# Designing a minibinder for an Acidobacteriaceae winged helix-turn-helix regulator

The target is a winged helix-turn-helix transcriptional regulator from Acidobacteriaceae.

Target sequence: MTALPELPCACMSARRLARILTRLYAEEMVGHMEPAQFGLLQMMEHMPLCTQAGLAHALCMDKTTVSRDIAVMKKRGWVEGGRGGLRVTPIGRRLLADTMPHWQRAQKRLRKALGDDGWQALFAAMRAVSYEASA

Starting binder: GKEELLELIEKYSNGTSAKEAVELAKLFLKEAEENGFDAEVPFMFDIPVQFYEGYLEDDDDDDDDDEDDEENNNIIIKTIQQGMLDFFDLVFQ

The predicted pose of the binder on its target:
Amino acid sequence: MTALPELPCACMSARRLARILTRLYAEEMVGHMEPAQFGLLQMMEHMPLCTQAGLAHALCMDKTTVSRDIAVMKKRGWVEGGRGGLRVTPIGRRLLADTMPHWQRAQKRLRKALGDDGWQALFAAMRAVSYEASA
Amino acid sequence: GKEELLELIEKYSNGTSAKEAVELAKLFLKEAEENGFDAEVPFMFDIPVQFYEGYLEDDDDDDDDDEDDEENNNIIIKTIQQGMLDFFDLVFQ
Repeated sequence: MTALPELPCACMSARRLARILTRLYAEEMVGHMEPAQFGLLQMMEHMPLCTQAGLAHALCMDKTTVSRDIAVMKKRGWVEGGRGGLRVTPIGRRLLADTMPHWQRAQKRLRKALGDDGWQALFAAMRAVSYEASA
Repeated sequence: GKEELLELIEKYSNGTSAKEAVELAKLFLKEAEENGFDAEVPFMFDIPVQFYEGYLEDDDDDDDDDEDDEENNNIIIKTIQQGMLDFFDLVFQ
């Protein structure tokens, strides 16, 4: 724990937490794919009718940013489809499967660091904030 | 508790529109949270409910292809139904 003053703003603290988590997951997933790419591919694989508009809404992301990330994954051959829905290609699915154990290790490290109560509180807080932030 | 969650699942099984399915799923999640079951909410259920809520809000009503809309609605309904069943099984195994 740092000896620095407490951050006075919940927004700044949440942004710091997101950067820390991204680094944790990227460290485990090195040589495979970025954590954000893994998350998008998982959503595409799990959800029928996975559109860019739906992704932007669910992730609270700017549509332009989602479109850019999708374009990169399409160029890499991981994603295909368009207006009627995005889908993961066989190449993307294989990469997703190869990455899964690394992602699971990051999940386990985080859960161990937070403890069961901390893990649950984190997701409960995120759900509560999502209701206030919905547009 | 468990009985209210079962009632919501049964309402879902009696035929719903995609919009009704999203609303029932939201009530399901609220009931689970109020009874302390929210710790076991799978991301793969919570996220799809939010996704399809946004999908249905952003849907262009000018789309005149009724067969595609009905097929899409059925896909949404089945996906949400499976999520509720998976969550219930996770909590009450």

Every structure and every shift in binding described here is computed, not measured.

## 1. Asp46Phe and Phe51His

Consider Asp46Phe with Phe51His in the binder. Do they raise, lower or preserve predicted binding? They lower it. These changes in helix 3 trade an acid for an aromatic ring and make another ring more polar. Neither this candidate nor the starting binder docks reliably, so contacts cannot explain the decline. The start remains the baseline.

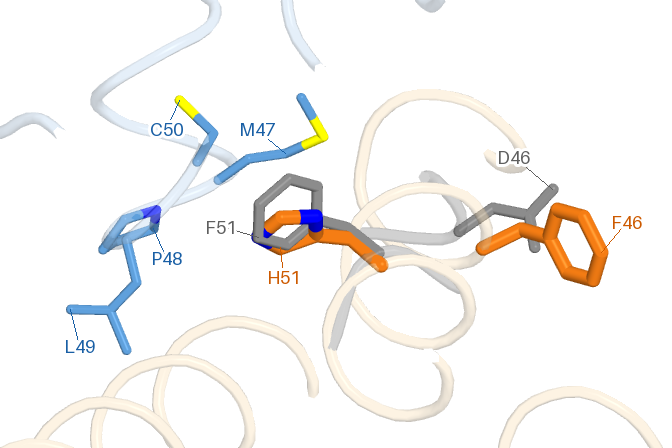
Asp46Phe and Phe51His near target Met47, Pro48, Leu49 and Cys50, with the old binder laid onto the new pose, old side chains gray, new ones orange and target residues blue. Throughout, dashed lines are the polar contacts of just the one model drawn; the discussion ignores those that don't recur across predictions.

## 2. Asn72Tyr

How would you sum up the effect of Asn72Tyr? Reduced predicted binding. A large aromatic replaces a small amide in binder helix 4, but the placement on the target stays uncertain, leaving no contacts to interpret. The change is dropped.

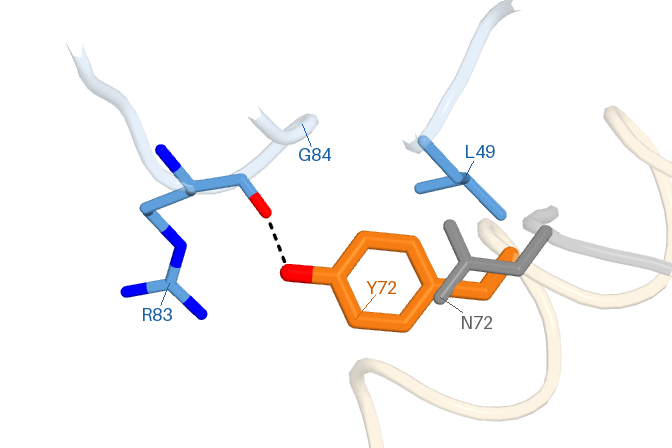
Asn72Tyr with target Leu49, Arg83 and Gly84.

## 3. Ile47Met and Pro48Met

What is the outcome of Ile47Met with Pro48Met? A large predicted improvement, and the binder now has a well-defined position. In helix 3, binder Met47 nestles against target Met43, Ala58 and Leu59, while binder Met48 meets target Met47.

Flexible, nonpolar methionines plausibly mold to this hydrophobic patch, and removing proline may steady the helix. Neither change can take the credit alone. Both enter the new baseline.

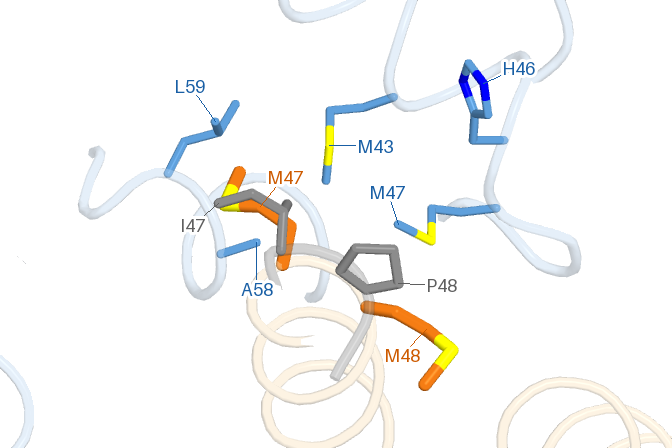
Ile47Met and Pro48Met with target Met43, His46, Met47, Ala58 and Leu59.

## 4. Phe51Trp

Is binding impaired by Phe51Trp? Yes, severely, in the prediction. Binder Phe51, in helix 3, lies among target Met43, Met47, Leu49, Cys50, Gly54 and Leu55. Tryptophan keeps most of these neighbors and hydrogen-bonds to the Leu49 backbone, but binder Met44 and Tyr55 lose their contacts with target His46 and Leu49. The larger ring may displace its surroundings, and Phe51 stays.

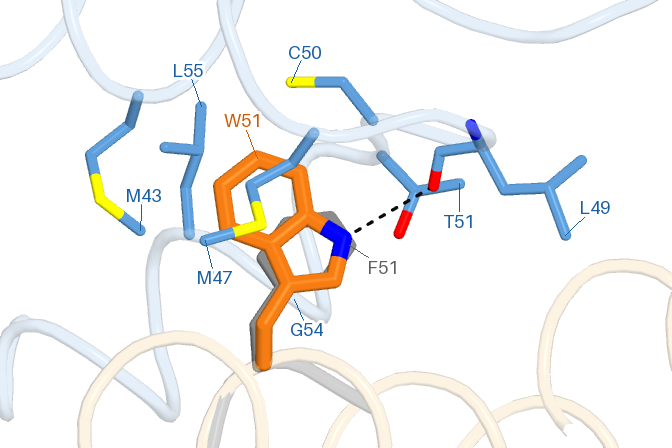
Phe51Trp with target Met43, Met47, Leu49, Cys50, Gly54 and Leu55.

## 5. Glu33Tyr and Asn72Gln

Take Glu33Tyr with Asn72Gln. Does predicted binding rise, fall or hold? It falls sharply. Binder Glu33, in helix 2, forms a salt bridge with target Arg127 and a hydrogen bond with Tyr131. Tyrosine rests against Arg127 but makes neither bond. Binder Gln72 touches target Leu49 just as asparagine does, so the lost acid is the likelier cause. Neither change is kept.

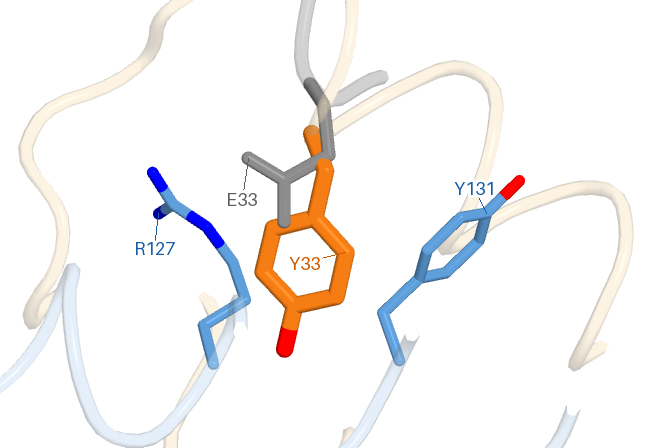
Glu33Tyr with target Arg127 and Tyr131.

## 6. Glu33Arg

What does Glu33Arg mean for binding? A steep predicted reduction. The salt bridge disappears, and arginine only grazes target Arg127, Ala128 and Tyr131, probably because like charges repel. Binder Asp38 pairs with Arg127 instead, but it and Ala39 let go of target Gln120. The baseline stands.

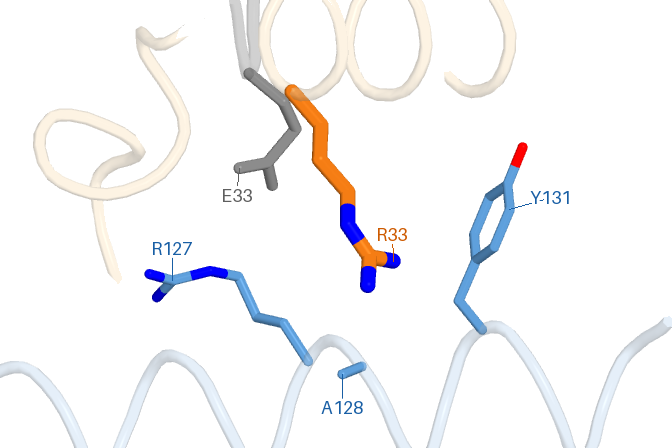
Glu33Arg with target Arg127, Ala128 and Tyr131.

## 7. Phe51Tyr and Gly54Asn

What comes of Phe51Tyr with Gly54Asn? A large drop in predicted binding. Binder Tyr51 hydrogen-bonds to the backbone of target Leu49 and Thr51 but gives up contact with Met43 and Leu55. Further along helix 3, Asn54 leans on target His57, which glycine only brushes. The hydroxyl may draw the ring out of its hydrophobic seat, though the asparagine could also be responsible. Both are discarded.

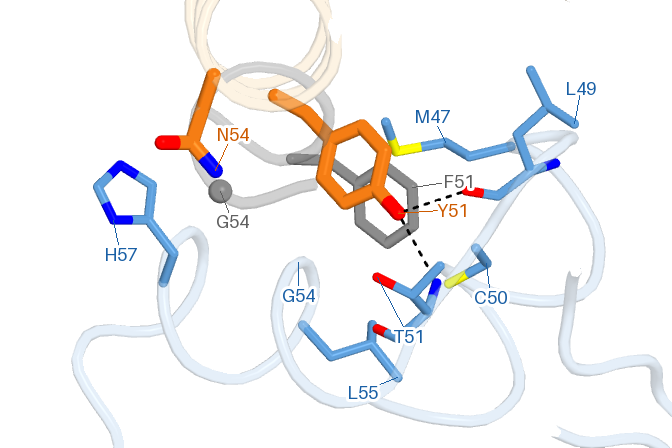
Phe51Tyr and Gly54Asn with target Leu49, Thr51, Leu55 and His57.

## 8. Leu29Glu and Phe37Leu

Do Leu29Glu and Phe37Leu impair binding? Yes, they are predicted to weaken it. Binder position 29, in helix 2, and position 37, in the following loop, only skim the target before and after. Binder Glu33, however, loses its hydrogen bond to target Tyr131. The original hydrophobic residues may support this part of the binder's fold, and both are retained.

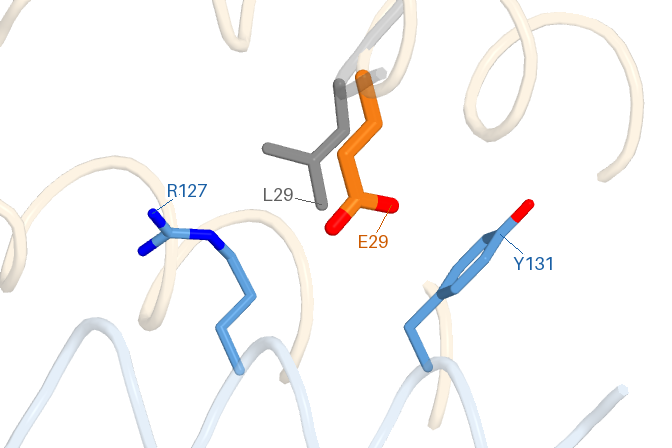
Leu29Glu with target Arg127 and Tyr131.

## 9. Asp38Asn

Consider Asp38Asn. Does it raise, lower or preserve predicted binding? It lowers it greatly. Binder Asp38, in the loop before helix 3, sits against target Gln120, which asparagine hardly reaches. The backbone of binder Ala39 also loses a hydrogen bond to target Arg127. The acid may help position the loop, although the contacts do not fully explain so large a loss. Asp38 stays.

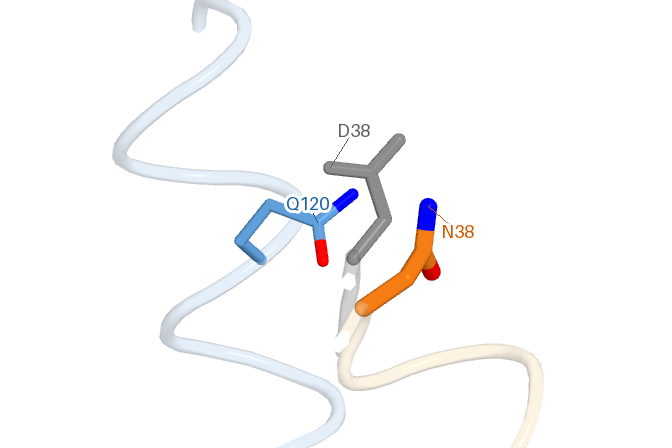
Asp38Asn with target Gln120.

## 10. Glu33Pro

How would you summarize Glu33Pro? Reduced predicted binding. Proline makes no lasting contact with the target, forfeiting glutamate's bonds to Arg127 and Tyr131, and it may distort binder helix 2. Elsewhere, binder Gln50 gains a hydrogen bond to target His57, but the candidate still trails the baseline.

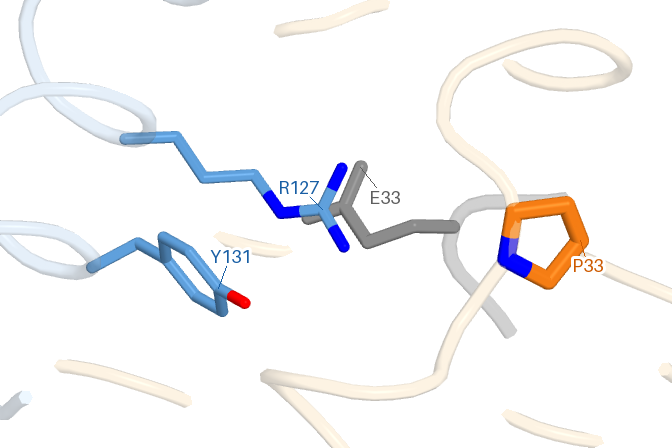
Glu33Pro with target Arg127 and Tyr131.

## 11. Phe43Tyr and Asn72Met

What is the result of Phe43Tyr with Asn72Met? A major predicted reduction. Binder Phe43, in helix 3, rests on target Phe123, and tyrosine extends that contact to Met126 and Arg127. Binder Met72 stays against target Leu49. Meanwhile, binder Glu33 loses target Tyr131, and Ala39 loses its backbone bond to Arg127. The added hydroxyl may disturb this region, but the two changes cannot be separated. Neither is adopted.

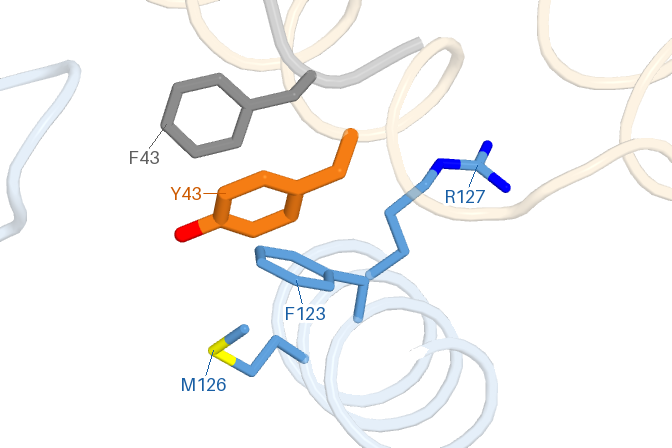
Phe43Tyr with target Phe123, Met126 and Arg127.

## 12. Glu53Phe

Is binding impaired by Glu53Phe? Yes, heavily, according to the model. Both side chains lie against target His57 from binder helix 3, so the ring finds no new partner. Distant contacts shift, including those with target Arg127 and Tyr131. A polar residue may suit this spot better, but the local contacts give no clear reason. Glu53 remains.

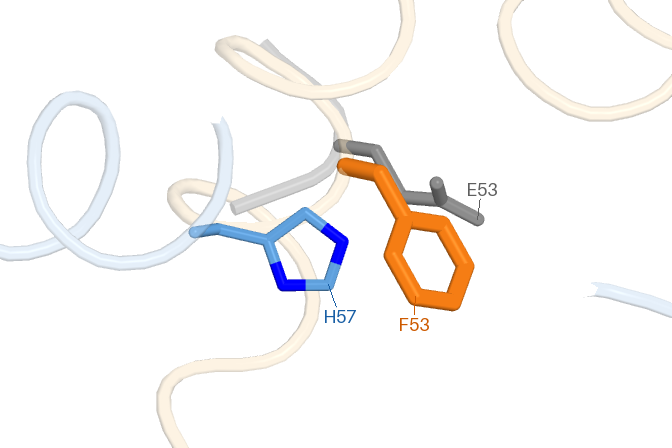
Glu53Phe with target His57.

## 13. Gly54Arg and Ile75Ser

Take Gly54Arg with Ile75Ser. Does predicted binding rise, fall or hold? It falls steeply, and the binder no longer docks reliably. Binder Gly54 sits lightly over target Ala53, Gly54 and His57, where arginine may not fit. In helix 4, serine removes the hydrophobic side chain with which Ile75 touches target Leu49. Either could do the damage, and the baseline keeps neither.

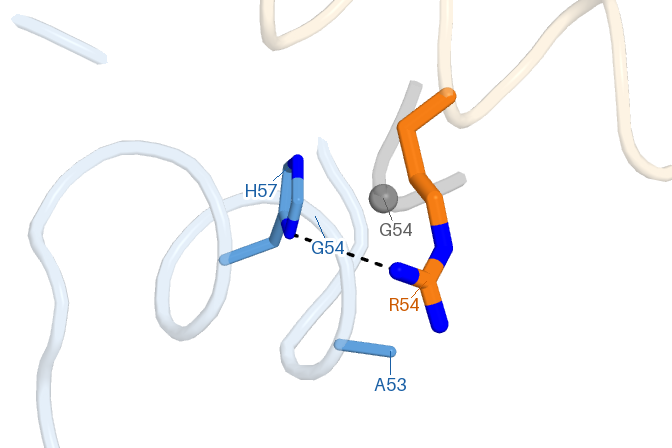
Gly54Arg with target Ala53, Gly54 and His57.

## 14. Glu40Gln and Glu57Lys

What do Glu40Gln and Glu57Lys mean for binding? A large predicted reduction. Binder Glu40, early in helix 3, forms a salt bridge with target Arg111, hydrogen-bonds to Gln120 and touches Phe123. Neutral glutamine holds none of these. Binder position 57 only grazes target His57 with either charge, so the loss at position 40 is the more likely explanation. Both glutamates stay.

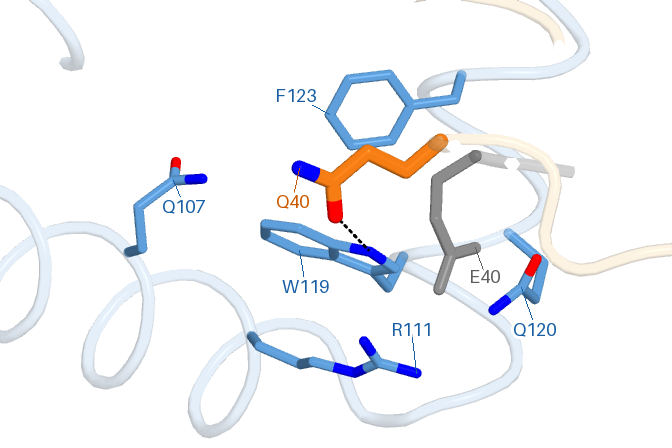
Glu40Gln with target Arg111, Trp119, Gln120 and Phe123.

## 15. Glu33Lys

What is the outcome of Glu33Lys? A sharp decline in predicted binding. Lysine still lies against target Tyr131 but cannot pair with Arg127, and binder Ala39 loses its backbone bond to that arginine. As with Glu33Arg, a positive charge appears unwelcome here. The baseline is unchanged.

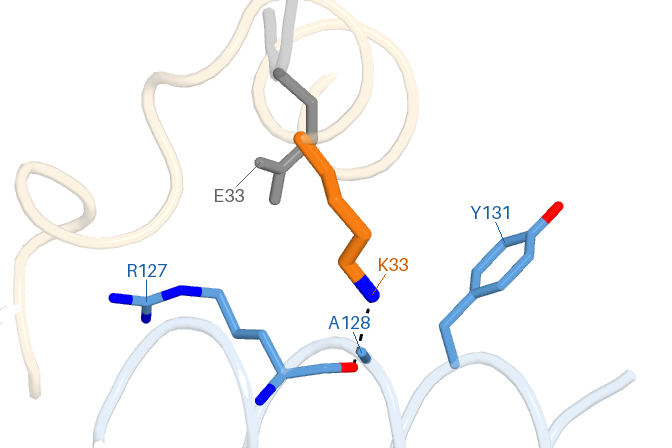
Glu33Lys with target Arg127, Ala128 and Tyr131.

## 16. Glu33Asp

Is binding impaired by Glu33Asp? Not at all; it is predicted to improve. Aspartate keeps the salt bridge to target Arg127 while giving up Tyr131, and the binder's Ala39 backbone bond to Arg127 also goes. This suggests that charge is what matters most at position 33. The shorter acid may form its bridge with less loss of flexibility, though the contacts do not show why it does better. Asp33 joins the baseline.

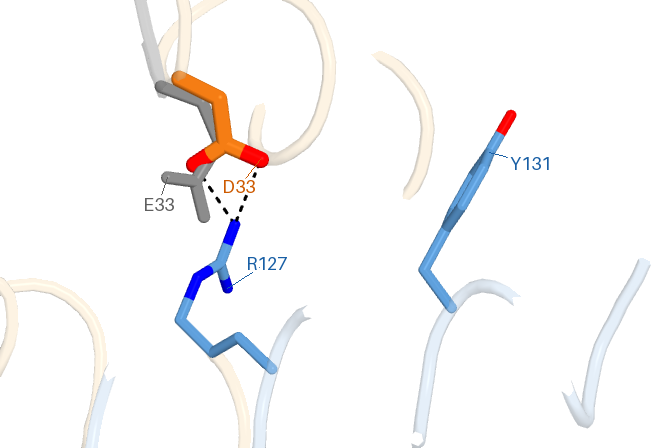
Glu33Asp with target Arg127 and Tyr131.

## 17. Asp33Tyr and Tyr52Val

Consider Asp33Tyr with Tyr52Val. Do they raise, lower or preserve predicted binding? They lower it greatly. Binder Tyr33 touches target Arg127 without a salt bridge. In helix 3, Tyr52 hydrogen-bonds to the backbone of target Pro48, whereas valine has no hydroxyl and makes no stable contact. Both losses may contribute, and neither change is carried forward.

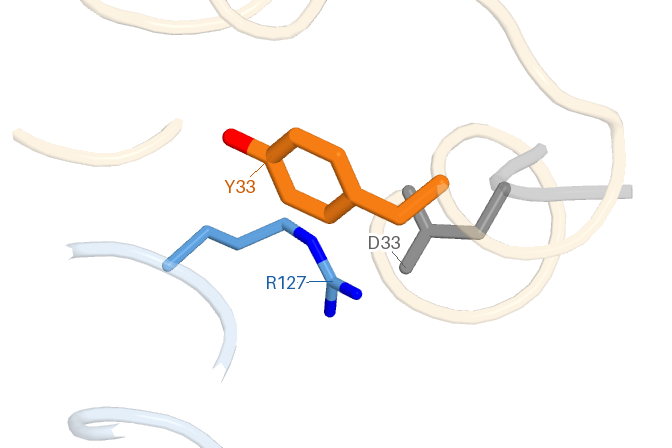
Asp33Tyr with target Arg127.

## 18. Asp33Asn and Phe51Asp

How would you sum up Asp33Asn with Phe51Asp? Much weaker predicted binding. Uncharged binder Asn33 only brushes target Arg127. Binder Asp51 keeps target Met47 and Gly54 but loses Met43, Leu49, Cys50, Leu55 and Ala58. Breaking a salt bridge and putting a charge in a hydrophobic pocket are both probably costly, so the baseline holds.

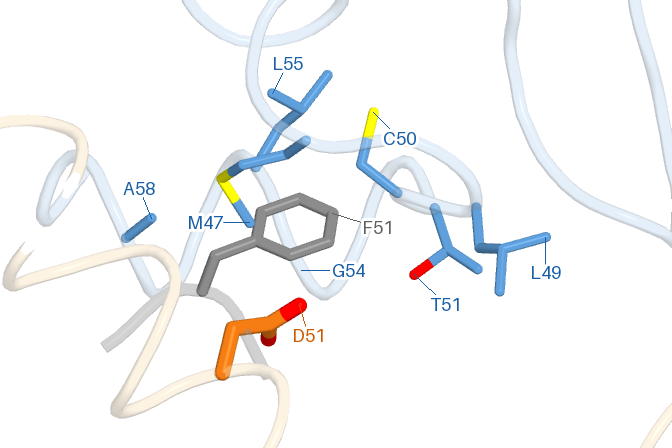
Phe51Asp with target Met47, Leu49, Cys50, Gly54, Leu55 and Ala58.

## What the target wants from a binder

The best design is candidate 16, which carries Glu33Asp, Ile47Met and Pro48Met. It docks with confidence and is predicted to bind far better than the start.

Final binder: GKEELLELIEKYSNGTSAKEAVELAKLFLKEADENGFDAEVPFMFDMMVQFYEGYLEDDDDDDDDDEDDEENNNIIIKTIQQGMLDFFDLVFQ

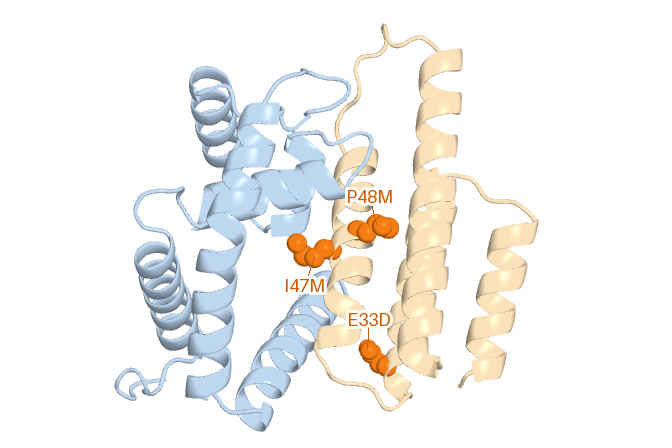
The final complex, with the target pale blue, the binder pale orange and the side chains of Glu33Asp, Ile47Met and Pro48Met as orange spheres.

The predictions favor nonpolar side chains on the target patch formed by Met43, Met47, Leu49, Leu55, Ala58 and Leu59. Binder Met47, Met48 and Phe51 cover it, with Ile75 and Ile76 against Leu49. At its edge, binder Tyr52 hydrogen-bonds to the backbone of target Pro48.

They also favor acids facing the target's basic residues. Binder position 33 does best with aspartate, then glutamate, opposite Arg127, while Glu40 pairs with Arg111. Binder Asp46 and Asp58 bridge to target Arg127 and Lys63, though neither is tested alone. Binder Asp38 and Ala39 lie against target Gln120, and Phe43 against Phe123.

The predictions argue against neutral or positive residues at binder position 33, larger or more polar replacements for Phe51, an amide at 38 and phenylalanine at 53. Less certainly, since the evidence comes from paired changes, they discourage neutralizing Glu40 or enlarging Gly54. An added hydrogen bond or a wider contact does not by itself make a better design.